Interviewer: The target is a CBS domain-containing protein from Cloacibacterium, possibly just one domain of it: MNMRTIKHILDRKSRELTIIEPEKTVFEALKLMADKNIGSVIVMDGIRYLGILSERNYARQVVLLNKSSKELAVREIMRTDLPKLSKNDPIEKCMEIMTQLNVRYLPVVENETLIGLISVKDLLDEVLLHQKDVIENLTHYINT

The starting design is a 64-residue minibinder: MSEIEELAMMLAAVPGMNRDDQLFTLLQSVVRLHRMMREGPPEAKRSARELEPDAKDVYIKVEQ

Predicted starting complex, target first:
Amino acid sequence: MNMRTIKHILDRKSRELTIIEPEKTVFEALKLMADKNIGSVIVMDGIRYLGILSERNYARQVVLLNKSSKELAVREIMRTDLPKLSKNDPIEKCMEIMTQLNVRYLPVVENETLIGLISVKDLLDEVLLHQKDVIENLTHYINT
Amino acid sequence: MSEIEELAMMLAAVPGMNRDDQLFTLLQSVVRLHRMMREGPPEAKRSARELEPDAKDVYIKVEQ
Repeated sequence: MNMRTIKHILDRKSRELTIIEPEKTVFEALKLMADKNIGSVIVMDGIRYLGILSERNYARQVVLLNKSSKELAVREIMRTDLPKLSKNDPIEKCMEIMTQLNVRYLPVVENETLIGLISVKDLLDEVLLHQKDVIENLTHYINT
Repeated sequence: MSEIEELAMMLAAVPGMNRDDQLFTLLQSVVRLHRMMREGPPEAKRSARELEPDAKDVYIKVEQ
């Protein structure tokens, strides 16, 4: 049985992780996201994974906190409660977690070490790359 | 319109939706499609029983 796993996504994408310390300001995190044209950053203290901050997290919380991004530390609004993926998890598990929990990013952890981050776009790229033939064949069958 | 075509139109036809939400909507559609391929169509369809046209008719040769 050829099961597609998180490792397949990680092997295809850049291994660069965009990291920020928890005491940095949210403004600094947003600037880093803008400079790299990405929607989230990984929060780490040394080698220790702490959480993920996304533009979506900031946008939703800024209204409630009534504080500027220059006054907020990353640790104050970062997500720490996200499920952790293993590299051997099937991609279907990741898709179900994201849709069921309404989350857009999930960390990949092996041996307590962060090895990557999976986004919605990463999942879609993998699905489209390897299921294009299946989708096209199904579409043809349905429409004939 | 097929369900796949409706899902594609959903993504293309939502003006003002930011990229993150467009991608998440597409992911939701993919999950729905994946479930459909595994479990079959959402509604229980009984295949219409059609008599298979079968040309088993025996031709009697007519000599001239």

What is the site like?

Designer: It is mostly helical. Target residues Met95, Met98, Thr99, Val120, Leu123, Leu124, Val127, Leu128 and Leu129 form a largely nonpolar surface, accompanied by charged residues such as Arg56, Glu96, Arg104, Lys121 and Asp125. The starting binder cannot be placed on the target with any confidence. All the structures and binding effects we discuss are inferred by computation, not observed.

Interviewer: What does S2D do, in the loop at the start of the binder?

Designer: Predicted affinity is about the same. The binder lacks a reliable pose with either serine or negatively charged aspartate, so there are no contacts to interpret. The starting design remains the parent sequence, the one on which new edits are made.

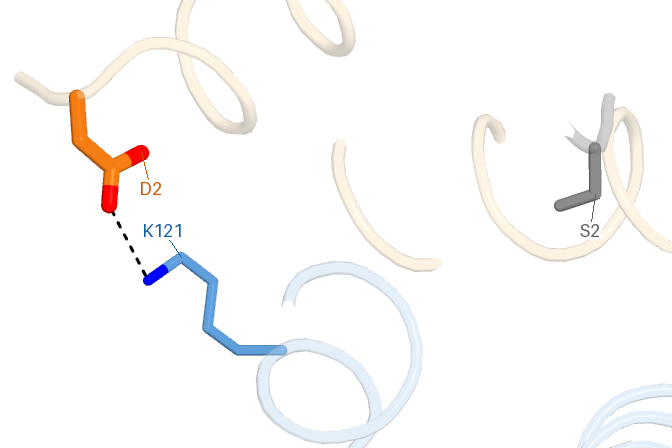
S2D near target Lys121, with the old binder laid onto the new pose, the old side chain in gray, the new one in orange and the target residue in blue. In every panel, a dashed line is a polar contact in that particular model; the text goes by what most predictions agree on, which may be fewer bonds.

Interviewer: And L33V, in the binder's second helix?

Designer: Predicted affinity increases greatly. The binder now has a defined pose, in which its Val33 rests against target Val134, Asn137 and Leu138. Valine is nonpolar like leucine but shorter, so it may let the helix settle closer to the target. This variant becomes the parent sequence.

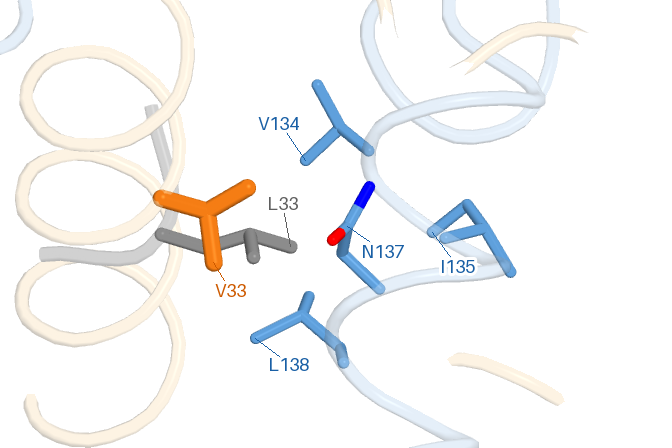
L33V with target Val134, Ile135, Asn137 and Leu138.

Interviewer: What about L26I/V31Y, on the same helix?

Designer: There is a large decrease in predicted affinity. In the parent sequence, Leu26 touches target Leu124 and Val31 touches target Met95, but the variant has no dependable pose. Tyrosine may be too bulky, or isoleucine the wrong shape; this pair alone cannot separate the two.

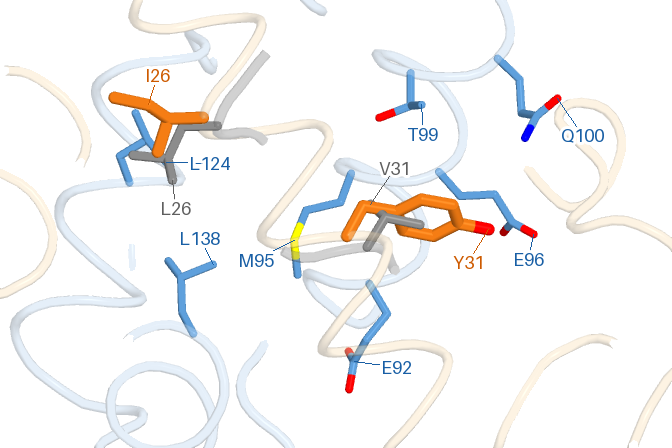
L26I/V31Y among target residues including Met95, Glu96, Thr99 and Leu124.

Interviewer: How does I4L/L26M fare, with edits in the first and second helices?

Designer: Predicted affinity decreases. Binder Ile4 meets target Leu124 and Leu128, whereas Leu4 keeps only Leu124. Binder Met26 still reaches target Leu124, and binder Met37 gains a contact with target Asn137. Losing the Leu128 contact could matter, as could methionine's greater flexibility, but neither edit is isolated.

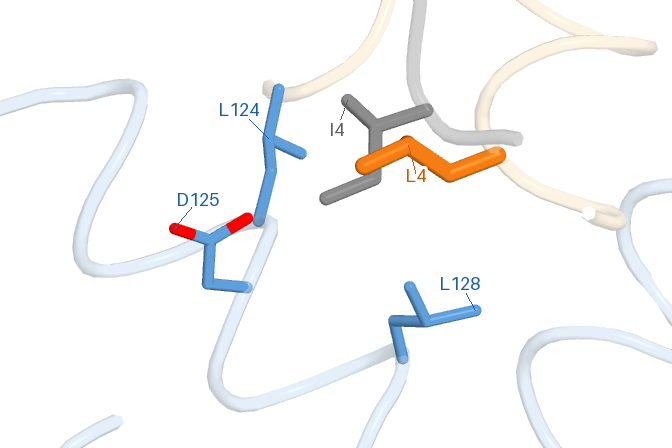
I4L beside target Leu124, Asp125 and Leu128.

Interviewer: What happens with L27Y, in the second helix?

Designer: Predicted affinity decreases sharply. Binder Leu27 nestles among target Met95, Met98, Thr99, Val120, Leu123 and Leu124, and with tyrosine the binder can no longer be placed reliably. This nonpolar hollow probably has little room for an aromatic ring, and burying a hydroxyl without a hydrogen-bond partner is costly.

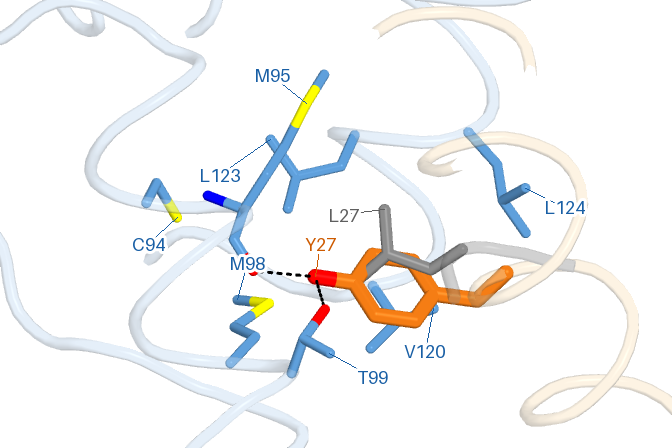
L27Y with target residues including Met95, Met98, Val120, Leu123 and Leu124.

Interviewer: And L26I by itself?

Designer: It decreases predicted affinity. Both side chains touch target Leu124, so the contacts do not explain the loss. Isoleucine branches next to the backbone, which may suit this helical position less well. The loss is smaller than with L26I/V31Y, suggesting that the tyrosine adds a penalty in that pair.

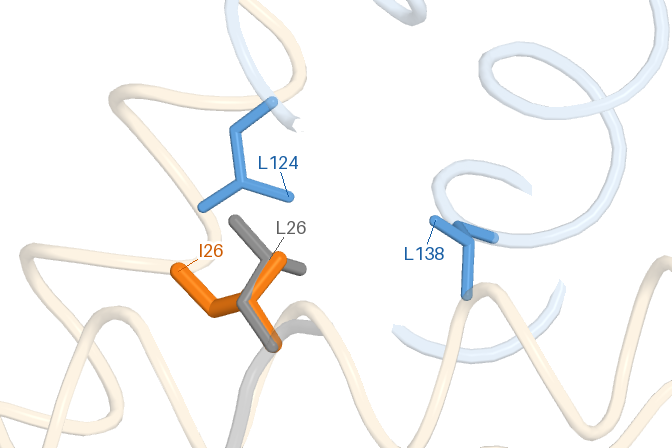
L26I with target Leu124 and Leu138.

Interviewer: What comes of V33L/Y59H, in the second and third helices?

Designer: A steep decrease in predicted affinity. Binder Val33 lies against target Val134, Asn137 and Leu138 in the parent sequence, while Tyr59 has no consistent partner on the target. The variant's pose is uncertain, just as the starting design's is. Restoring leucine is therefore the likelier cause, though the histidine may contribute.

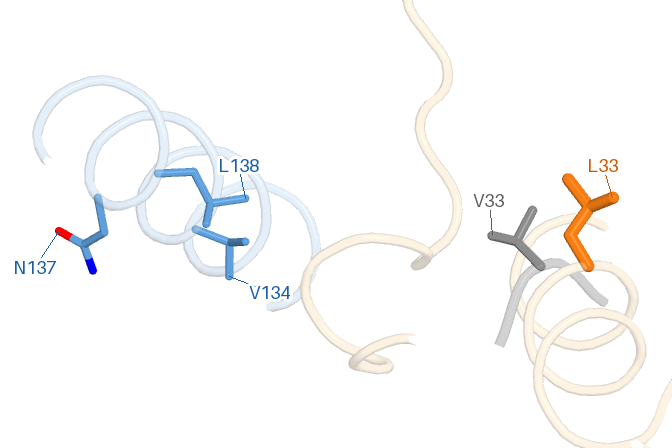
V33L beside target Val134, Asn137 and Leu138.

Interviewer: D20Q/F24Q puts two glutamines early in the second helix. What is the result?

Designer: Predicted affinity decreases greatly, and no trustworthy pose remains. Binder Asp20 sits near target Glu55, so removing its charge might relieve repulsion. Binder Phe24, however, lies against target Met98, Thr99, Asn102 and Arg104, and glutamine cannot supply the same broad nonpolar face. Losing the ring is a plausible cause, though not a proven one.

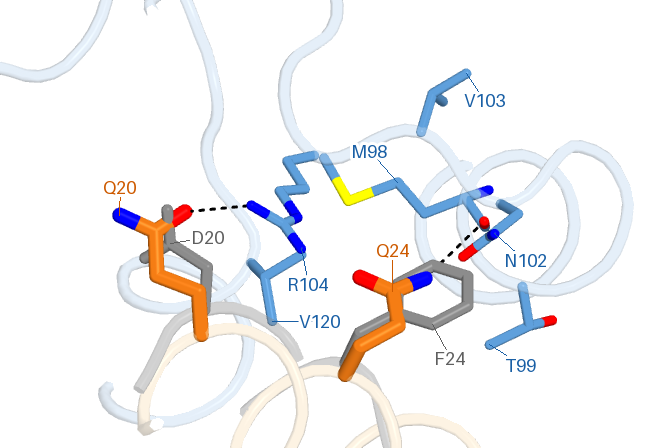
D20Q/F24Q with target residues including Met98, Thr99, Asn102 and Arg104.

Interviewer: What about F24D/V31K, which adds charges to that helix?

Designer: Here too the decrease in predicted affinity is large. Binder Phe24 gives up its ring at the target patch around Met98 and Thr99, and Val31, next to target Met95, becomes a long, charged lysine. The binder's placement becomes uncertain. Either charge could be costly to pull out of water into a packed interface.

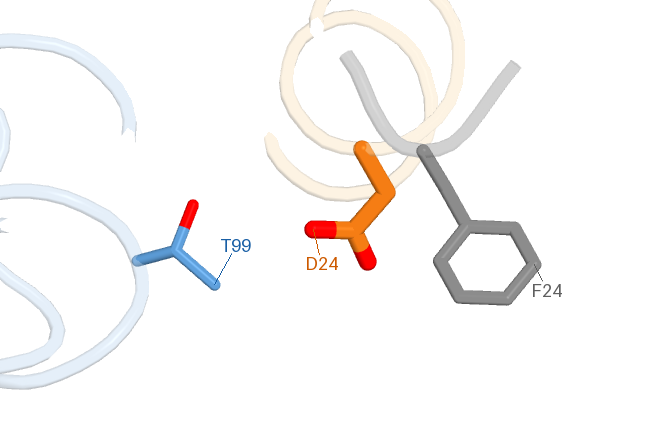
F24D near target Thr99, with the old binder laid onto the new pose.

Interviewer: And V30L/V62I, in the second and third helices?

Designer: This pair decreases predicted affinity. Binder Val30 sits against target Met95 and Val134, whereas Leu30 only grazes target Leu124, Val127, Val134 and Leu138. The pose shifts, and binder Met37 trades target Asp133 for Asn137. Binder position 62 makes no lasting contact either way, so the longer side chain at 30 may be what displaces the helix.

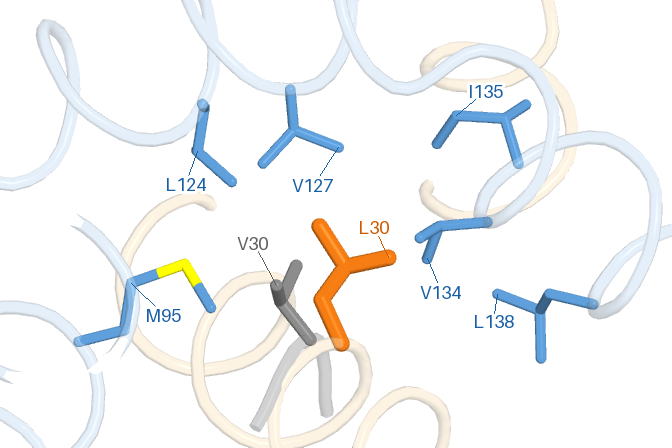
V30L among target residues including Met95, Leu124, Val127, Val134 and Leu138.

Interviewer: How does D20M/D21L do, near the start of the second helix?

Designer: Predicted affinity decreases by a wide margin. Binder Asp21 forms salt bridges with target Arg56 and Arg104, which leucine cannot make, and the variant has no settled pose. Any relief from removing binder Asp20 near target Glu55 seems to be outweighed. Those arginines probably favor an acidic partner.

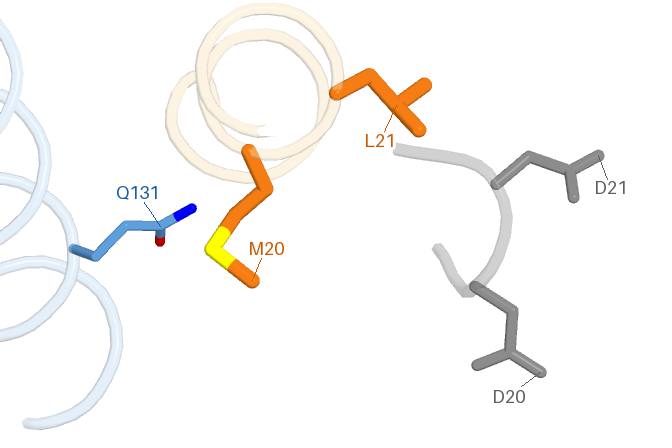
D20M/D21L with target Gln131, the old binder overlaid on the new pose.

Interviewer: What does L26K/V30F do, in the middle of that helix?

Designer: It brings a large decrease in predicted affinity. Binder Leu26 touches target Leu124, and binder Val30 touches target Met95 and Val134; after the edits, the binder has no clear placement. A charge beside a leucine and a ring in a valine's space are both plausible problems. The parent sequence still carries only L33V.

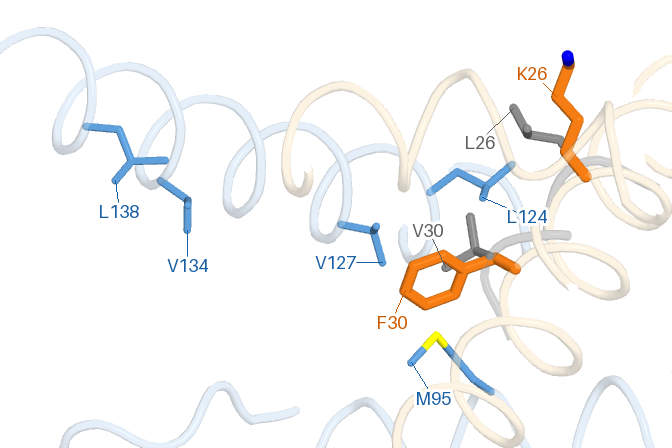
L26K/V30F with target Met95, Leu124, Val127, Val134 and Leu138.

Interviewer: What about I4V/E63K, near opposite ends of the binder?

Designer: Predicted affinity is essentially unchanged. Binder Val4 keeps isoleucine's contacts with target Leu124 and Leu128, perhaps because both branch next to the backbone. Position 63, in the third helix, has no persistent target contact with either charge. Neither edit is kept.

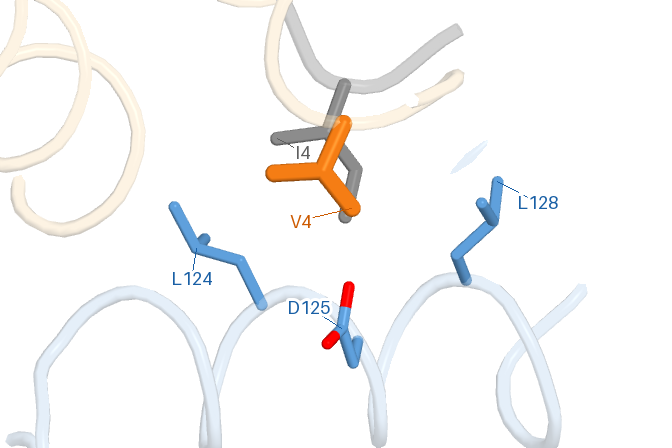
I4V beside target Leu124, Asp125 and Leu128.

Interviewer: And E63M alone?

Designer: It leaves predicted affinity about where it is. Neither glutamate nor methionine engages the target steadily in this pose, so a nonpolar side chain apparently has nothing to gain there. The parent sequence stays the same.

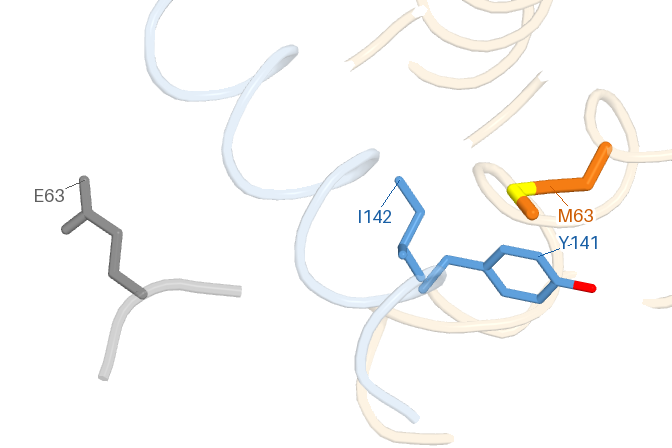
E63M with target Tyr141 and Ile142, the old binder laid onto the new pose.

Interviewer: What happens with S29I/M37Q, both in the second helix?

Designer: Predicted affinity increases greatly. Before the edits, binder Ser29 just brushes target Leu138, and Met37 rests on target Asp133 and Val134. Neither new residue holds a steady target contact, but the pose shifts. Binder Asp20 gains salt bridges with target Arg56 and Arg104, and binder Val30 now meets target Leu128. In exchange, binder Ile4 leaves target Leu128, binder Met10 leaves target Ile142, and binder Asp21 loses its bridge to target Arg56.

The benefit thus looks indirect. Polar glutamine may release a contact that holds the earlier pose, or isoleucine may stabilize the helix better than serine, but neither can take the credit alone. Both edits join the parent sequence.

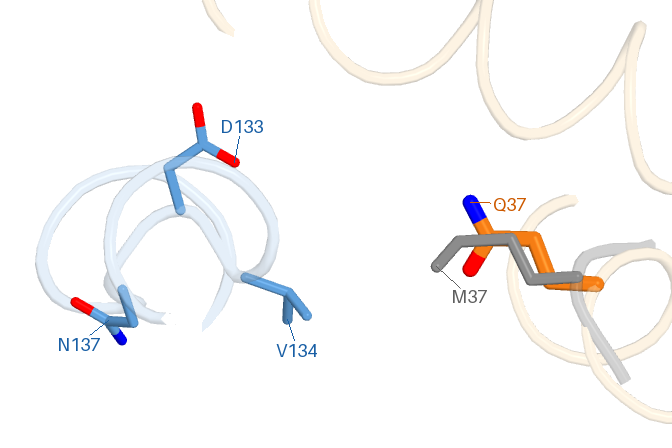
M37Q with target Asp133, Val134 and Asn137.

Interviewer: How does A48G/E63M fare, in the third helix of this parent sequence?

Designer: There is no appreciable change in predicted affinity. Binder Glu63 now forms a salt bridge with target Lys121 but also sits near the like charge of target Asp125. Methionine gives up both and leans on Lys121 instead, so the effects may cancel. Binder position 48 has no regular target contact as alanine or glycine. The edits are not carried forward.

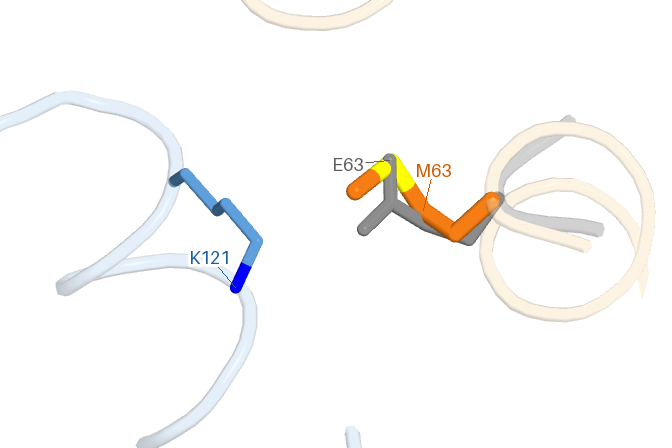
E63M beside target Lys121.

Interviewer: Which design is best overall?

Designer: The one carrying S29I/L33V/M37Q, which has a confidently modelled interface and far higher predicted affinity than the start: MSEIEELAMMLAAVPGMNRDDQLFTLLQIVVRVHRMQREGPPEAKRSARELEPDAKDVYIKVEQ

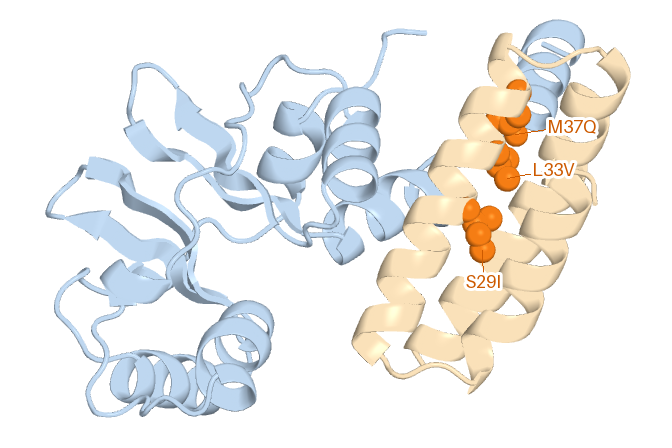
The whole final complex, with the target in pale blue, the binder in pale orange and the side chains that differ from the start as orange spheres.

Interviewer: So what does this target want from a binder?

Designer: The predictions favor a helix with a closely fitting nonpolar face. Binder Leu27 is central, among target Met95, Met98, Thr99, Val120, Leu123 and Leu124, with the ring of binder Phe24 alongside. Binder Leu23 and Leu26 cover target Leu124, while the small Val30 and Val31 meet target Leu128 and Met95 respectively. Complementary charges flank this face: binder Asp20 pairs with target Arg56 and Arg104, and binder Arg38 with target Glu96.

The third helix adds Tyr59, which lies across target Leu124, Leu128 and Leu129 and hydrogen-bonds to Asp125, though no variant tests it in this pose. Binder position 63 appears tolerant.

The predictions also favor valine over leucine at binder position 33, and Ile29 together with Gln37. None of these is among the final interface contacts, so they may act through how the binder sits. The edits to avoid are tyrosine at 27 and isoleucine at 26. Less certainly, because the evidence comes from paired edits, the predictions disfavor extra bulk at 30 or 31, polar or charged replacements at 24, 26 or 31, and removing both acids at 20 and 21.